Single-residue variants of a minibinder against a bacterial YdhG-like protein

The target is a bacterial YdhG-like domain-containing protein: MSAPVVPADVVLALSRHPARVRKQLLDIRLTIFATASATGGVGPLTETLKWGEPAYLTEKTRSGTTIRLGISKLAPDKAAVFFNCRTNLVENFRAHFADTFDFEGNRALIVPASMPLEETPLALCLRMALTYHRRDNG

The starting design is an 80-residue helical minibinder: SLDEEILSLNNEDQIPILIAIYKLVRDFFRTGKLSEAGYKKKLLEWMKKKGYSEEEIENGLKGFDLMMRMFRKARERAAQ

The site is a largely helical surface with a hydrophobic patch beside an acidic edge. From binder helix 2, I15 rests on target M128, L18 on target L124 and R127, I19 on target H96 and L124, and Y22 on target F97 and P121. Binder R26 and R30 both form salt bridges with target D99. From helix 4, F71 and A74 lie against the target stretch from P116 to E119, while binder R75 and R77 pair with target E119 and E118, respectively.

All structures and outcomes described here are computed predictions, untested by experiment. Each mutant carries one swap in the binder and is compared with the current lead, which at first is the starting design.

R75->Y replaces the helix 4 arginine that forms a salt bridge with target E119. Predicted affinity falls. The mutant cannot be placed reliably on the target, so its contacts are unknown. Tyrosine has no positive charge to offer the glutamate, and loss of that pairing is the likely cost.

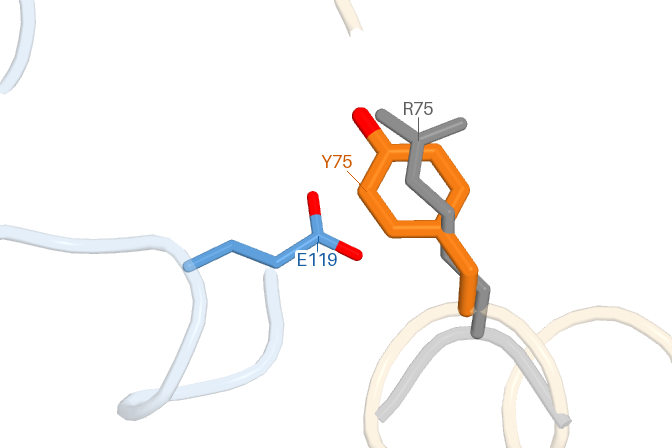
R75->Y overlaid on the lead's pose near target E119, with the old side chain in gray, the new one in orange and target residues in blue. Only one of the repeated predictions is pictured each time, with dashes for its possible hydrogen bonds; the discussion ignores those that don't recur across predictions.

Y22->I alters the helix 2 residue that lies against target F97 and P121. This mutant is inferior by the score, and its binding mode is uncertain. A short, branched side chain probably cannot reproduce the broad face that an aromatic ring presents to phenylalanine and proline.

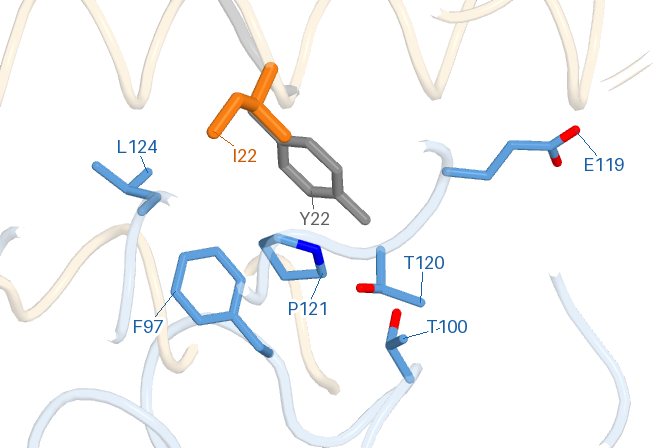
Y22->I overlaid on the lead's pose, with target F97, P121 and their neighbors.

In helix 4, M70->L changes a residue that only grazes target E118. Predicted affinity is essentially unchanged, and the swap is not kept. The leucine finds no lasting partner, although the binder shifts so that its I19 reaches target F97 and its Y22 meets target T120 and hydrogen bonds to the backbone of target E119. These additions bring no evident net benefit.

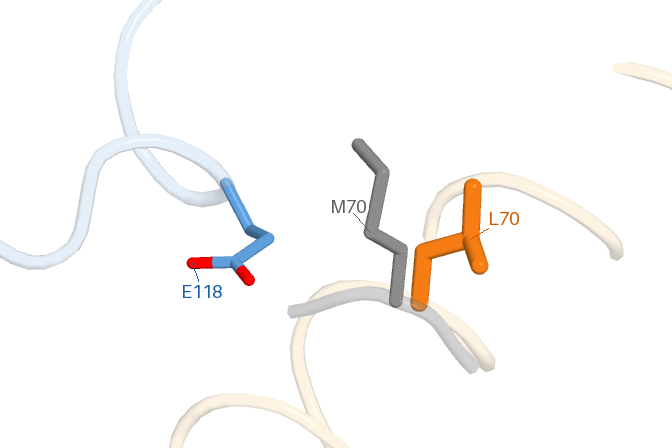
M70->L beside target E118.

Q14->L falls in the loop before helix 2, where the glutamine has no persistent contact with the target. The mutant is level with the current lead by the score and is set aside. Leucine also stays unengaged, which may explain the indifference, though a shift in the pose brings binder Y22 against target T120 and binder K23 against target H96.

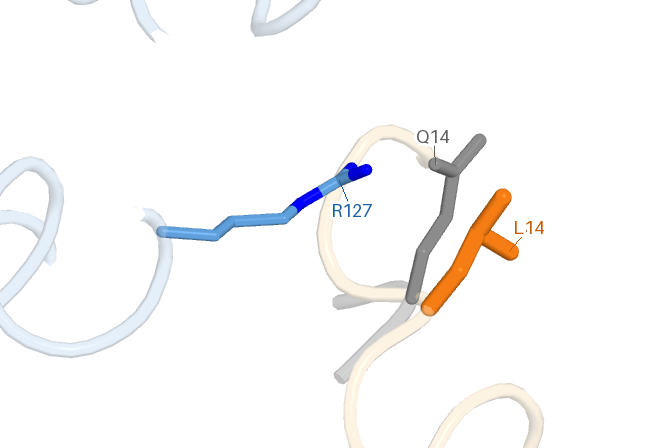
Q14->L with target R127.

F71->Y adds a hydroxyl to the helix 4 ring that leans on target E119. The swap is predicted to leave the stability of the complex about the same, so phenylalanine stays. Tyrosine retains the contact and adds a hydrogen bond to the backbone of target E119. The binder also moves, letting its L7 touch target A38 and form a backbone hydrogen bond to target R127. The new polar bonds may do little more than repay the cost of shedding water.

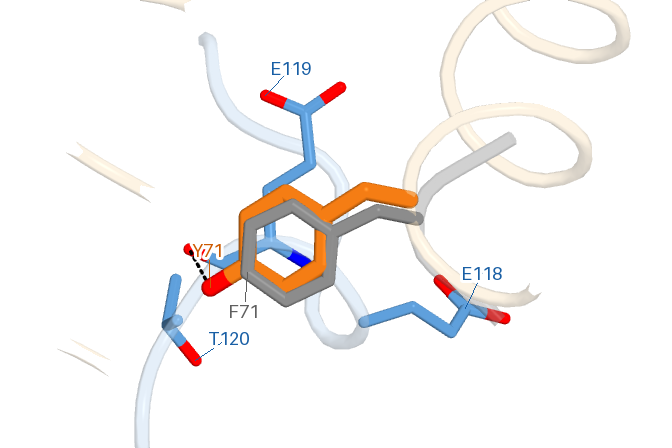
F71->Y beside target E118, E119 and T120.

Y22->M puts a flexible side chain in place of the ring that contacts target F97 and P121. It is predicted to destabilize the complex, and no dependable arrangement of the two proteins emerges. Together with the isoleucine result, this suggests that hydrophobic character alone is insufficient here and that a flat ring matters.

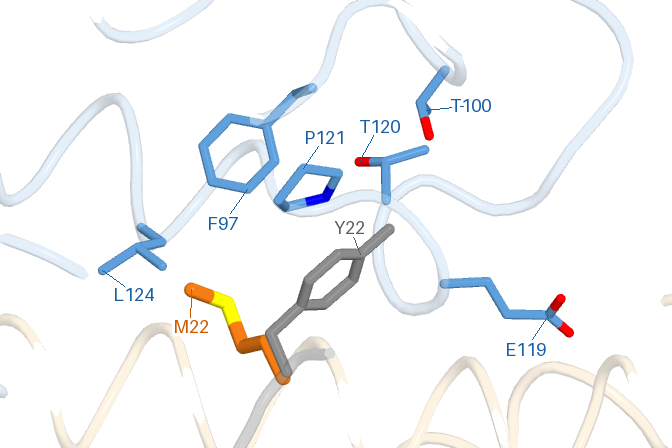
Y22->M superimposed on the lead's pose near target F97, P121 and L124.

Y22->W exchanges the same tyrosine, over target F97 and P121, for a two-ring side chain. Predicted affinity rises, and this mutant becomes the current lead. Tryptophan keeps both contacts, extends to target T100 and T120, and hydrogen bonds to the backbone of target E119. The pose adjusts, bringing binder L7 onto target T35 and A38 with a backbone hydrogen bond to target R127. The indole probably covers this part of the site more fully while supplying a well-placed NH donor.

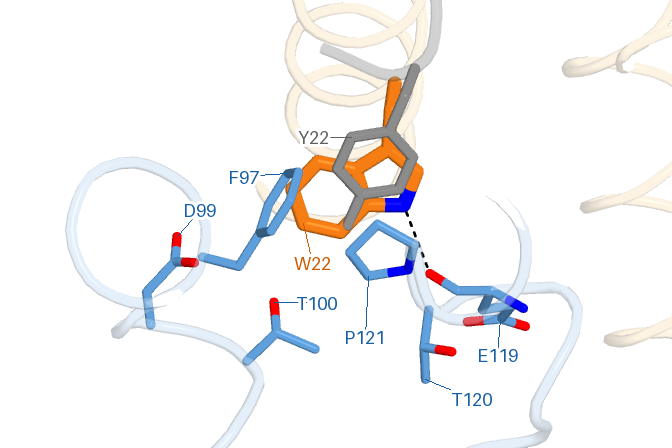
Y22->W among target F97, T100, E119, T120 and P121.

With W22 in place, E12->P removes a loop glutamate that lies against target R134 and forms a salt bridge with it. By the score, the mutant is inferior. Proline touches target R135 instead, and contacts disappear elsewhere: binder L7 with target T35, binder W22 with target T100, and binder M70 with target E118. Such scattered losses suggest that proline's constrained backbone changes how the loop seats the helices.

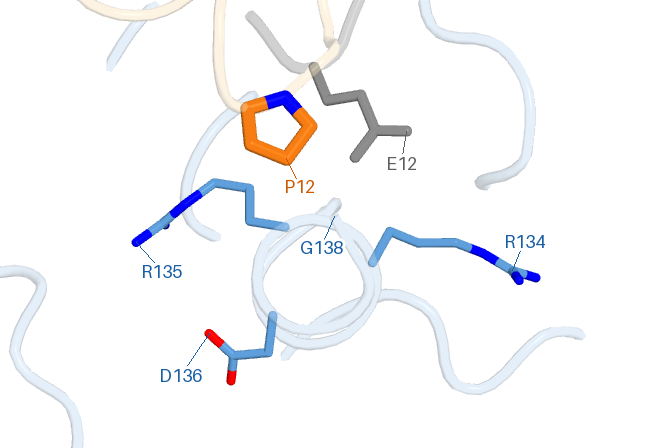
E12->P near target R134 and R135.

I19->M changes a helix 2 residue that, in the current lead, sits against target H96 and F97. Predicted affinity falls sharply. The modelled complex is too uncertain to assign new contacts. One plausible reading is that compact isoleucine fits these rings closely, whereas the longer, more mobile methionine does not.

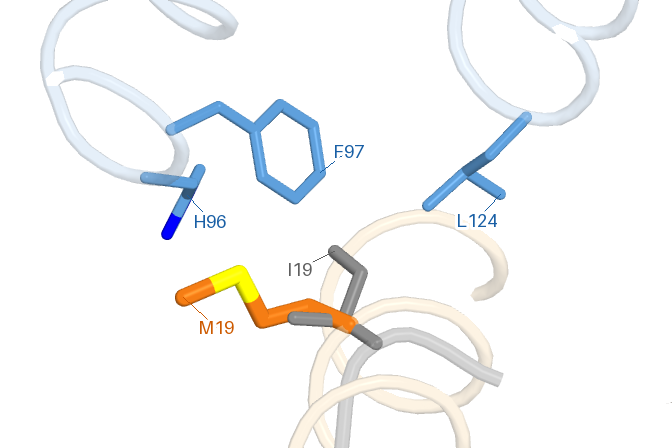
I19->M with target H96, F97 and L124.

N10->F replaces a loop asparagine whose backbone hydrogen bonds to target R127. The mutant is far superior by the score and takes over as the current lead. The backbone bond persists, but the ring gains no steady target contact of its own. Elsewhere, binder E4 meets target A34 and binder R30 hydrogen bonds to target T100, while binder E12 loses its packing against target R134. These changes do not readily explain so large an effect; phenylalanine may favor a loop shape suited to binding.

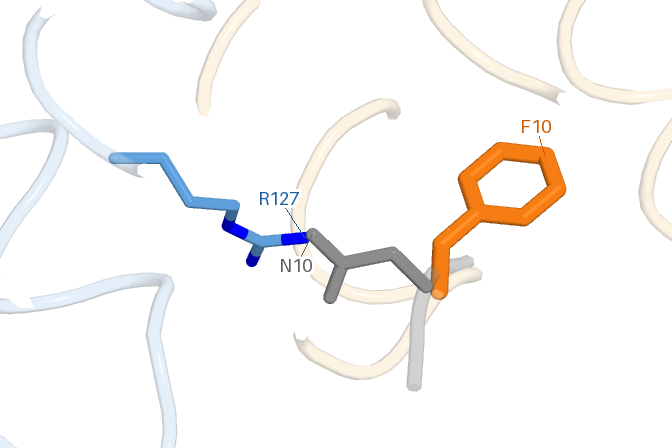
N10->F beside target R127.

W22->L substitutes an aliphatic side chain for the indole, which spans target F97, T100, T120 and P121 and bonds to the backbone of target E119. The swap is predicted to destabilize the complex severely, and the binder's position becomes ill defined. Leucine offers neither a ring nor a side-chain donor. As with isoleucine and methionine, the result points to a need for aromatic surface.

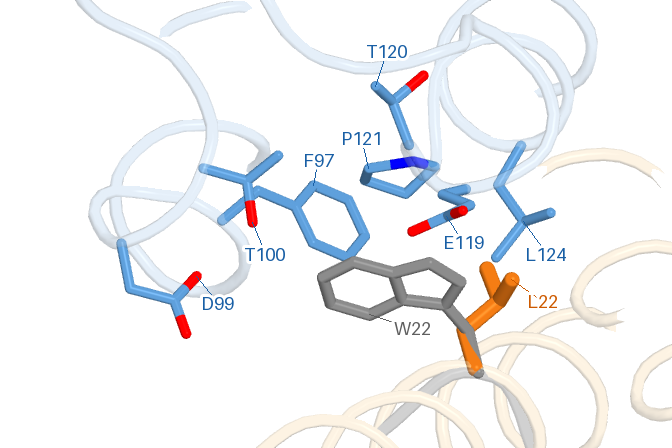
W22->L overlaid on the lead's pose among target F97, T100, E119, T120 and P121.

Near the start of helix 1, D3->V replaces an aspartate that has no regular partner on the target. This swap is predicted to stabilize the complex and joins F10 and W22 in the current lead. Valine only brushes target A34 and A123. A small nonpolar group probably suits these alanines better than a charged one, although such light contact is at most a partial explanation.

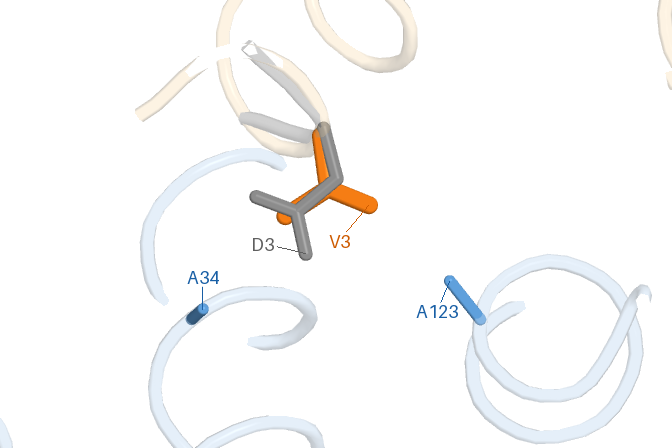
D3->V near target A34 and A123.

E12->L removes the charge from the loop glutamate, which now touches target T131 and forms a salt bridge with target R134. Predicted affinity holds roughly steady, and the current lead keeps its glutamate. Leucine preserves the threonine contact but gives up the salt bridge. That pairing therefore seems dispensable, which supports a backbone explanation for the proline result.

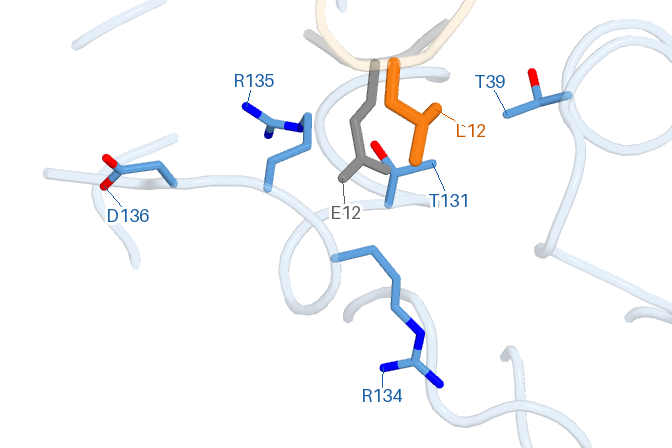
E12->L with target T131, R134 and nearby residues.

L7->V shortens a helix 1 side chain that nestles against target T35, A38 and R127, at a position whose backbone also hydrogen bonds to that arginine. The mutant is far inferior by the score. Valine retains all of these interactions except the one with target T35. Its shorter reach probably leaves a gap, and its lower helix propensity may add to the penalty.

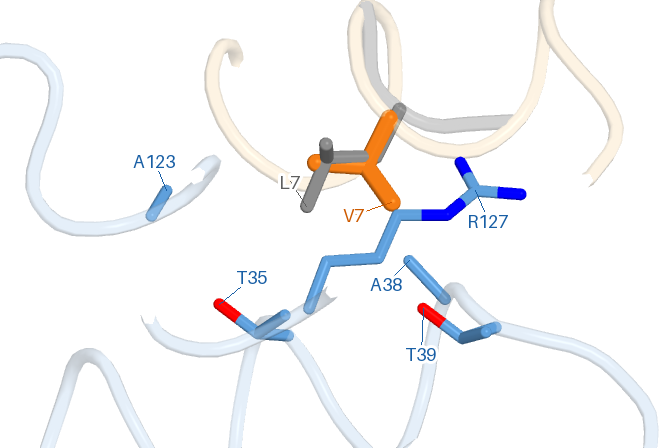
L7->V among target T35, A38 and R127.

L18->F enlarges the helix 2 residue that contacts target L124. Here predicted affinity falls. Phenylalanine meets the same leucine, while neighboring binder I15 trades its contact with target R127 for one with target L124. The ring apparently disturbs the local packing without finding an additional partner.

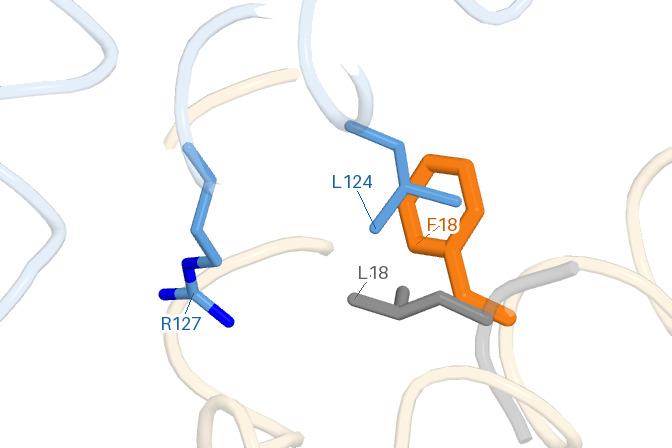
L18->F beside target L124 and R127.

L7->E introduces a charge where leucine lies against target T35, A38 and R127. It is predicted to destabilize the complex greatly. Only the backbone hydrogen bond to target R127 remains at this position, and binder I15 also loses touch with that arginine. The glutamate forms no salt bridge despite the nearby positive charge. Taken with the valine result, this implies a need for both nonpolar character and sufficient length.

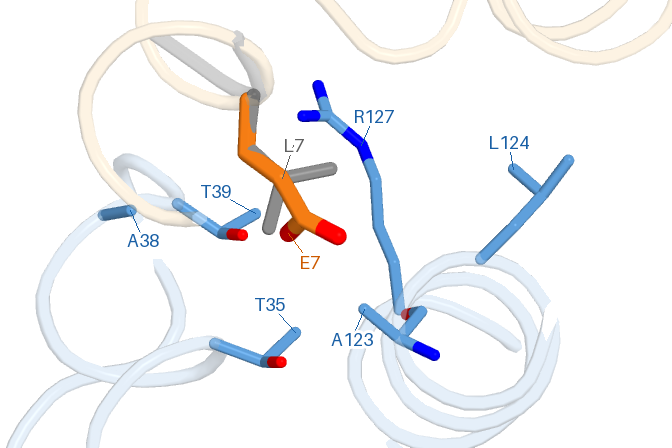
L7->E with target T35, A38, R127 and their neighbors.

E4->W places a bulky ring system on helix 1, where glutamate rests on target A34 and A38. The mutant is inferior by the score, and the current lead stands. Tryptophan stays on target A38 and gains packing and a hydrogen bond with target S37, but it leaves target A34. The contacts do not settle the cause; the indole may simply fit these small residues less well.

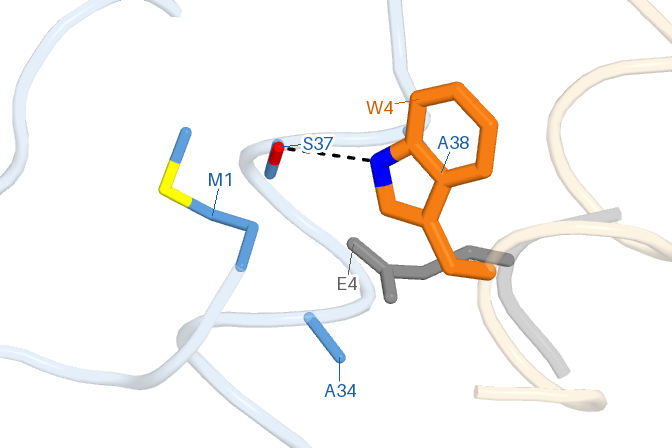
E4->W near target M1, A34, S37 and A38.

The best design overall carries D3->V + N10->F + Y22->W. It is far superior to the starting design by the score, and its interface is predicted with confidence.

Its sequence is: SLVEEILSLFNEDQIPILIAIWKLVRDFFRTGKLSEAGYKKKLLEWMKKKGYSEEEIENGLKGFDLMMRMFRKARERAAQ

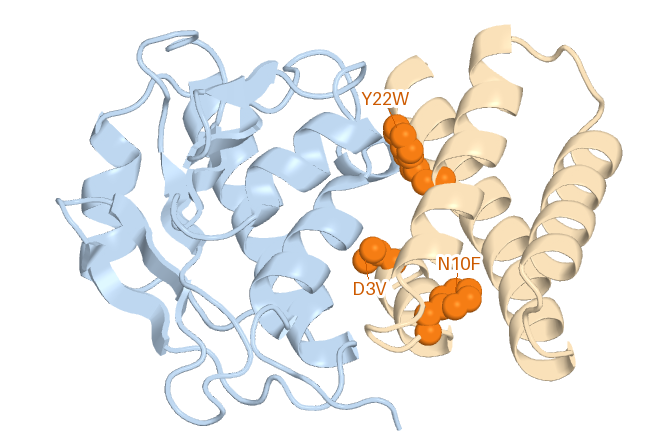
The whole final complex, with the target in pale blue, the binder in pale orange and the side chains from D3->V + N10->F + Y22->W as orange spheres.

The predictions favor a binder that covers the target's hydrophobic patch with closely fitted side chains. Binder position 22 calls for an aromatic residue, preferably tryptophan, to span target F97 and P121 and bond to the backbone of target E119. Beside it, isoleucine suits position 19 against target H96 and F97, and leucine suits position 18 against target L124. On helix 1, leucine at position 7 has the reach for target T35, A38 and R127. Valine at binder position 3 and especially phenylalanine at position 10 are also favored, although their side chains make little direct contact.

Along the target's acidic edge, the modelled interface pairs binder R26 and R30 with target D99, binder R77 with target E118, and binder R75 with target E119, though only the last of these is probed by a swap. Binder positions 12, 14 and 70 tolerate leucine, and position 71 tolerates tyrosine, without clear gain. The predictions argue against nonaromatic side chains at binder position 22, methionine at 19, a shorter or acidic residue at 7, bulky rings at 4 and 18, proline at 12, and giving up the positive charge at 75.